The target is a DUF4352 domain-containing protein from Lactobacillaceae.

Target sequence: MKKGIYTGLMLASLTFGSALTTVVSTPDTTVQAKSVLKKTFKVGKTATYKGVSLKVNNFKYIEPGEYDLADDGNQFIVVNVTIKNKSRKSYDYNALYFKLNVNGNNKDMDAFPDSVSDLLESGTLDKGGSVTGNLVGEIKPGTKNPKLKMNVDVLDNSKNITFKLK

Starting minibinder sequence: DYYDAIRIQFYENLIPYIESELAEDIAELQALLAKGDLSDDEEKRIIELQVKIPGLQAKIADLKAIFARQKVNAAKRAAAHALQ

Nothing here is measured in an experiment; all structures and binding outcomes are computed predictions.

## Trial 1: R7D

Binder R7 lies in helix 1 and has no assignable contacts, because the starting design cannot be placed reliably on the target. Does predicted binding go up, go down or stay flat with R7D?

It stays about flat. The variant also lacks a reliable placement, so the charge reversal says little about what this position prefers. The starting design remains the template, the best design so far and the basis for new mutations.

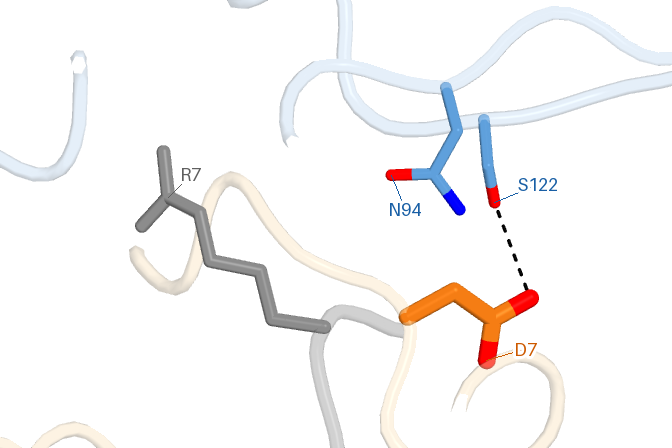
R7D near target N94 and S122, with the old binder overlaid on the new pose, the old side chain in gray, the new one in orange and target residues in blue. Here and below, any dashes link polar atoms that lie close in one sampled model; the discussion ignores those that don't recur across predictions.

## Trial 2: A80L

Binder A80, in helix 2, likewise has no contacts that can be trusted. Is predicted binding gained or reduced with A80L?

Gained, by a large margin. The binder now adopts a defined pose, with L80 resting against target L69. Leucine probably supplies a hydrophobic contact that alanine is too short to make. A80L joins the template.

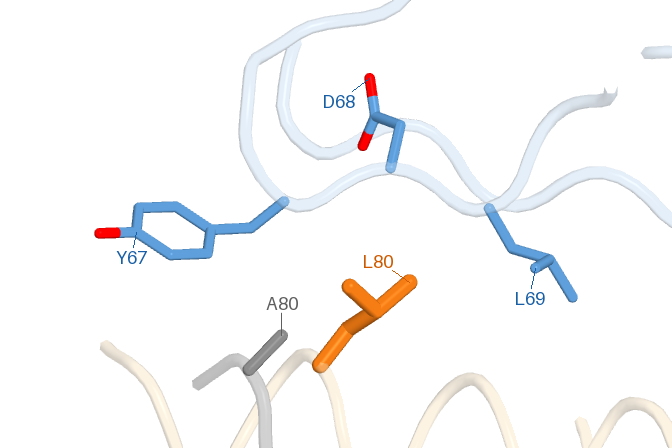
A80L beside target Y67, D68 and L69.

## Trial 3: D25H

Binder D25, in helix 1, makes no lasting contact with the target. Might the D25H variant be expected to bind more poorly?

No; predicted binding is similar. H25 finds no regular partner either, which may be why the swap matters little. The pose shifts and binder D62 gains a hydrogen bond to target N157, without evident benefit. The template keeps D25.

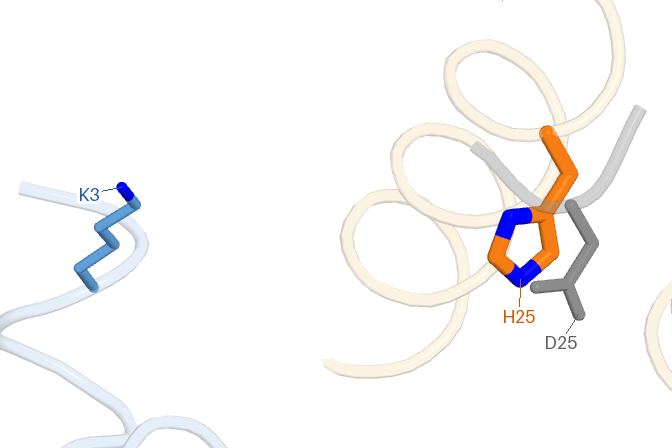
D25H, shown with target K3.

## Trial 4: E48V and R77V

In binder helix 2, E48 has no consistent target contact, while R77 lies against target L69 and F112 and hydrogen-bonds to the backbone of D110. Is modelled binding up, down or flat with E48V and R77V together?

Down, sharply. V48 remains without a partner, and V77 keeps the packing but cannot make the hydrogen bond. As the binder shifts, its Y2, Y17 and K59 gain contacts while Y3 and D4 lose some. The missing arginine bond is a plausible cause, but neither mutation is tested alone. Both are dropped.

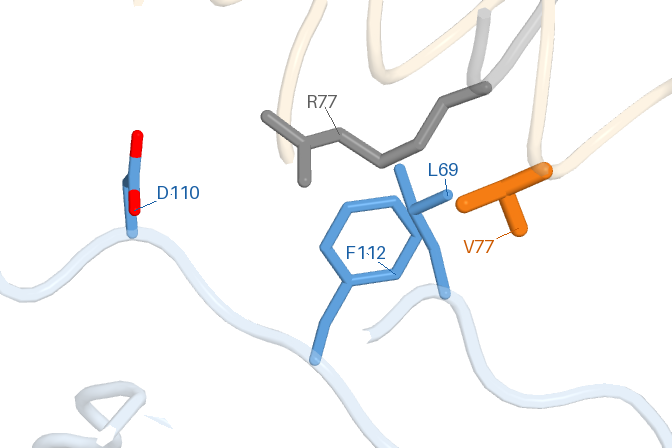
R77V with target L69, D110 and F112.

## Trial 5: F10E

Binder F10, in helix 1, sits against target N94, L96 and Y97. Is computed binding gained or reduced with F10E?

Gained, and greatly. E10 contacts target N94, L96 and S122, hydrogen-bonding to both the side chain and backbone of S122. The pose adjusts: binder Y2 now bonds to target E121 and binder Y3 to the backbone of target D118, while binder Q70 loses its bond to target D108. This partly polar site seems to reward a hydrogen-bond acceptor, which the phenylalanine ring lacks. F10E is carried forward.

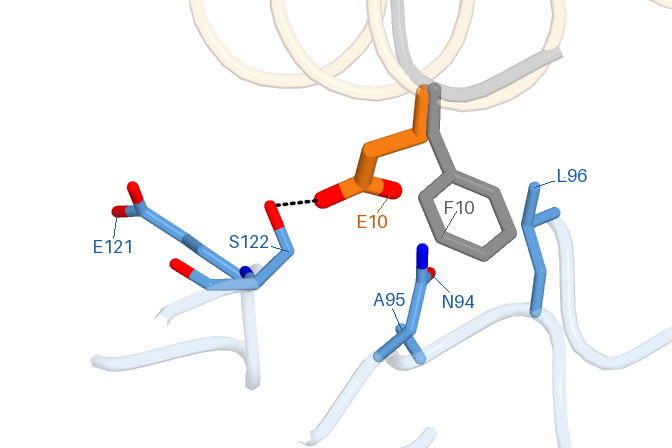
F10E among target N94, A95, L96, E121 and S122, with the old binder overlaid on the new pose.

## Trial 6: I6P

Binder I6, in helix 1, packs against target E121. Should poorer binding be expected from I6P?

Yes, far poorer binding is expected. P6 only grazes target S122, and the binder moves, losing the bonds from its Y2 and Y3 to target E121 and D118. Proline has no backbone amide hydrogen and probably distorts the stretch of helix that positions those tyrosines. I6 stays.

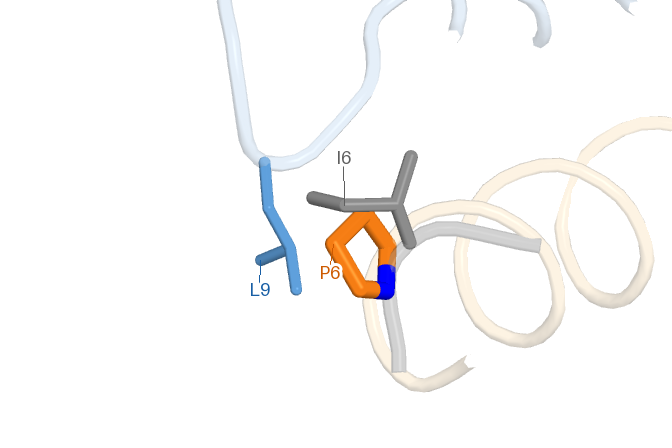
I6P and target L9, with the old binder overlaid on the new pose.

## Trial 7: E21V

Binder E21, further along helix 1, touches target L155. Does E21V send predicted binding up or down, or leave it flat?

It leaves it roughly flat. V21 also touches L155, suggesting that valine can stand in for the nonpolar stem of glutamate. Binder Y3 loses its bond to target D118, and binder L14 its contact with target L96, at no apparent net cost. The template is unchanged.

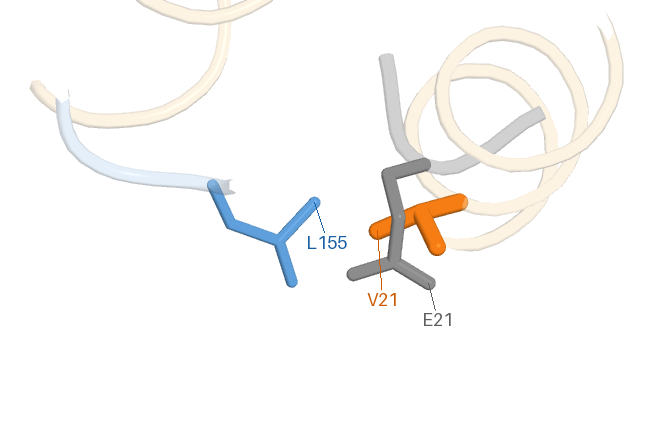
E21V next to target L155.

## Trial 8: H81Q

Binder H81, near the end of helix 2, rests on target D114 and hydrogen-bonds to it. Is modelled binding gained or reduced with H81Q?

Reduced, heavily. The variant has no dependable pose from which to read new contacts. Glutamine can donate hydrogen bonds too, so the shape of the histidine ring may be what matters. The template retains H81.

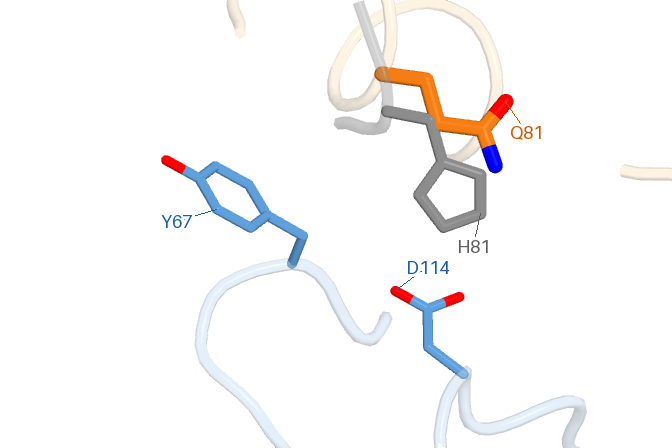
H81Q near target Y67 and D114, with the variant overlaid on the template's pose.

## Trial 9: D4L and N73V

Binder D4, in helix 1, contacts target F112, and binder N73, in helix 2, contacts target L69. Might D4L with N73V be expected to weaken binding?

Yes, much weaker binding is predicted. L4 still meets F112, but V73 hardly reaches L69. In the shifted pose, binder R77 gains a hydrogen bond to the target F112 backbone and a salt bridge with target D114. Meanwhile binder Y3 loses its bonds to the target backbone, and binder I6 leaves target E121. Those losses may outweigh the gains, though neither mutation can be singled out. Neither is kept.

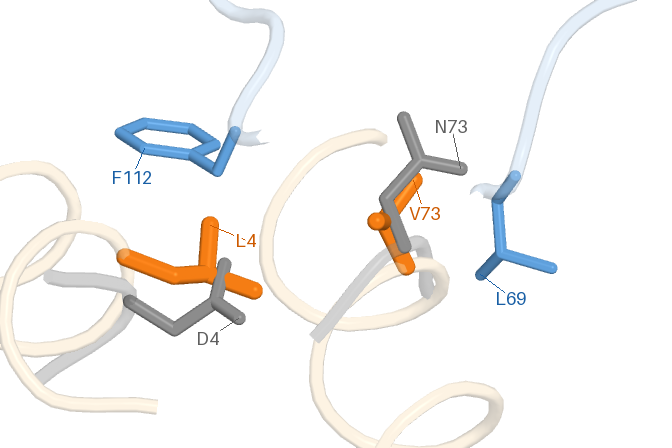
N73V and D4L by target L69 and F112, with the old binder overlaid on the new pose.

## Trial 10: K76T

Binder K76, in helix 2, lies along target L69. Up, down or flat: where does K76T take predicted binding?

Far down. The binder can no longer be placed with confidence. Threonine is short, branched and less suited to a helix, so it may both miss L69 and unsettle the neighboring contacts. K76 stays.

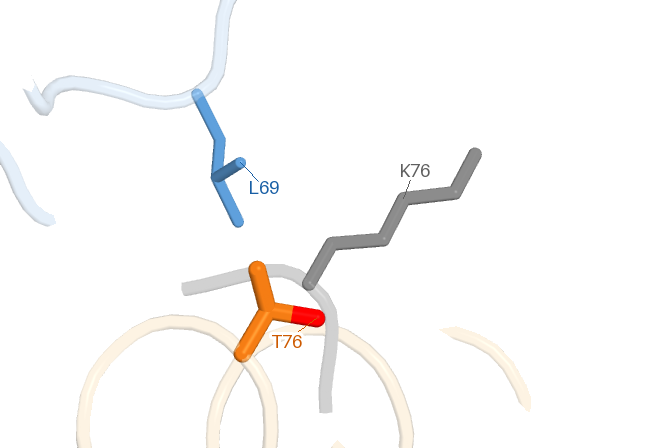
K76T with target L69.

## Trial 11: H81N

Binder H81 packs and hydrogen-bonds with target D114 from helix 2. Is computed binding gained or reduced with H81N?

Greatly reduced. No reliable pose emerges. Asparagine and glutamine differ in length, yet neither replaces histidine, which suggests that a polar amide is not enough here. The mutation is dropped.

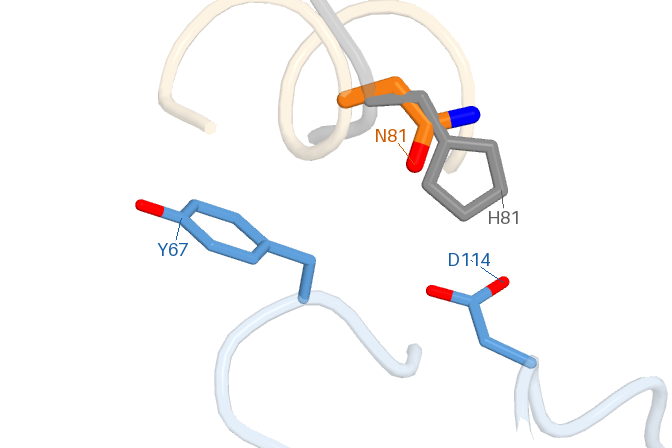
H81N near target Y67 and D114, with the variant overlaid on the template's pose.

## Trial 12: E21D

The template still has E21 in helix 1, against target L155. Might the E21D variant be expected to bind less well?

Yes, it is predicted to bind far less well, and its position on the target becomes uncertain. Since valine is tolerated, negative charge is unlikely to be what this site needs. Aspartate probably offers L155 too little nonpolar surface, and it may also weaken the helix. The template stands.

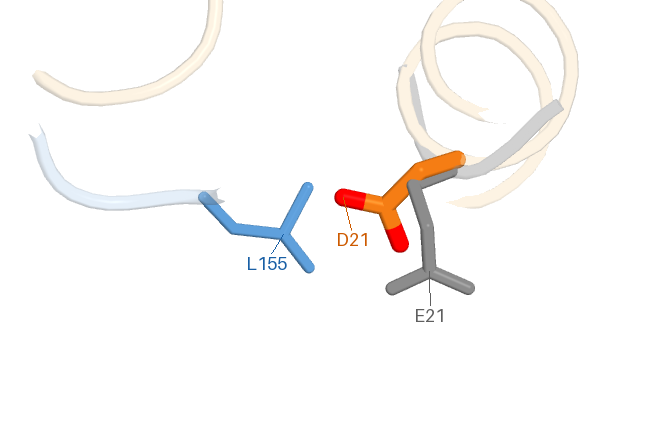
E21D by target L155, with the variant overlaid on the template's pose.

## Trial 13: E21V and I66S

Binder E21 meets target L155 from helix 1, and binder I66 meets target D108 from helix 2. Is predicted binding up, down or flat with E21V plus I66S?

Up. V21 keeps the L155 contact, and S66 hydrogen-bonds to D108. The pose shifts, and binder Q70 comes away from target D110. A hydroxyl should suit a carboxylate better than isoleucine's hydrocarbon does. Because E21V alone is neutral on the same template, I66S probably brings the gain, though it may depend on V21. Both enter the template.

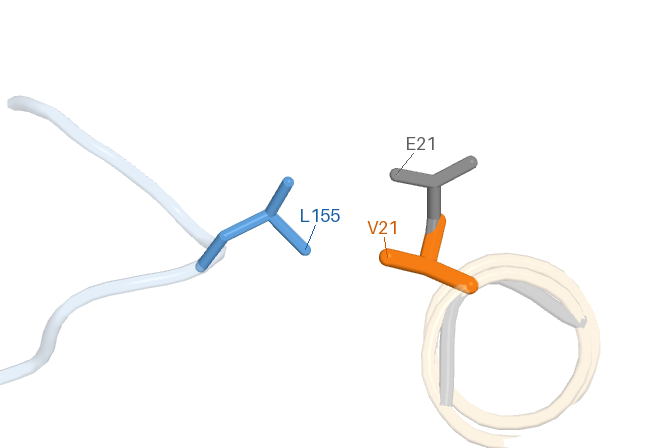
E21V beside target L155, with the old binder overlaid on the new pose.

## Trial 14: L83R

Binder L83, at the end of helix 2, leans on target Y67. Is modelled binding gained or reduced with L83R?

Neither; it is essentially unchanged. R83 only brushes Y67, and a shift in pose takes binder I18 off target L155. The leucine contact appears to contribute little. The template keeps L83.

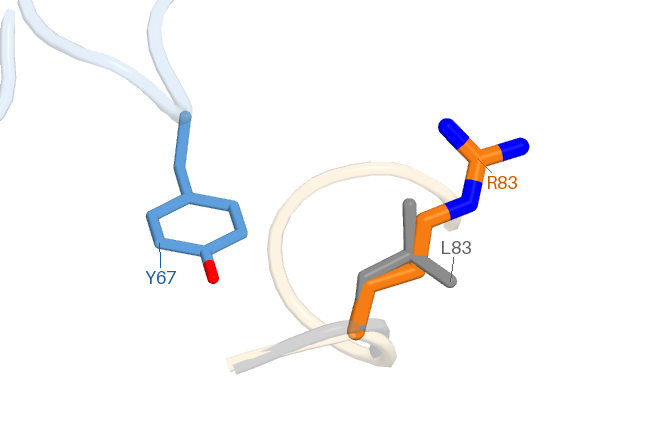
L83R near target Y67, with the old binder overlaid on the new pose.

## Trial 15: L83N

Would L83N, replacing the same binder leucine that leans on target Y67, be expected to give poorer binding?

No; similar binding is expected. N83 scarcely meets Y67. The pose shifts, and binder H81 trades its packing against target D114 for a hydrogen bond to the target Y67 backbone. Position 83 seems permissive, perhaps because it lies at the tip of the helix. The template is unchanged.

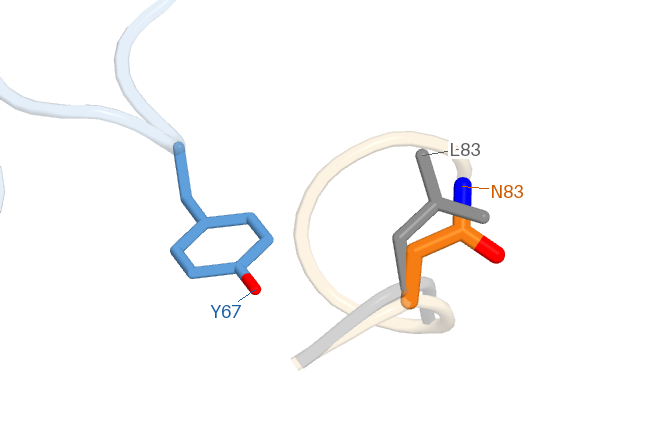
L83N with target Y67.

## Which design comes out best?

The template from trial 13, carrying F10E, E21V, I66S and A80L. It is predicted to bind far better than the start, and its interface is modelled with confidence.

Final sequence: DYYDAIRIQEYENLIPYIESVLAEDIAELQALLAKGDLSDDEEKRIIELQVKIPGLQAKIADLKASFARQKVNAAKRAALHALQ

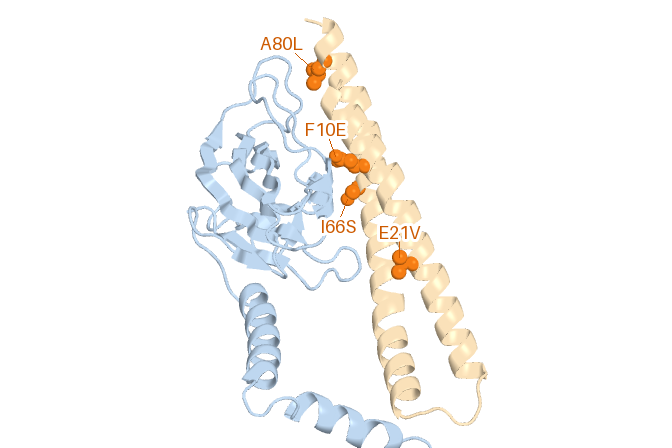
The final complex, with the target in pale blue, the binder in pale orange and side chains that differ from the start as orange spheres.

## What does this target want from a binder?

The predictions favor two helices that cover the target's exposed hydrophobic residues and hydrogen-bond to the polar groups beside them. On binder helix 2, they favor leucine at 80 against target Y67 and L69, supported by the long side chains of binder K76 and R77. They also favor histidine at 81 facing target D114, and probably a small hydrogen-bond donor at 66 facing target D108.

On binder helix 1, they favor glutamate at 10 to bond with target S122, and an unbroken helix that holds binder Y2, Y3 and I6 against the target stretch from D118 to E121. Binder position 21 appears to need some nonpolar surface for target L155, which either valine or glutamate supplies.

Binder positions 25 and 83 tolerate the mutations tried. The predictions disfavor proline at 6, aspartate at 21, threonine at 76 and either amide at 81. They also disfavor the pairs E48V with R77V and D4L with N73V, so a hydrophobic neighbor on the target is not reason enough to replace a polar side chain.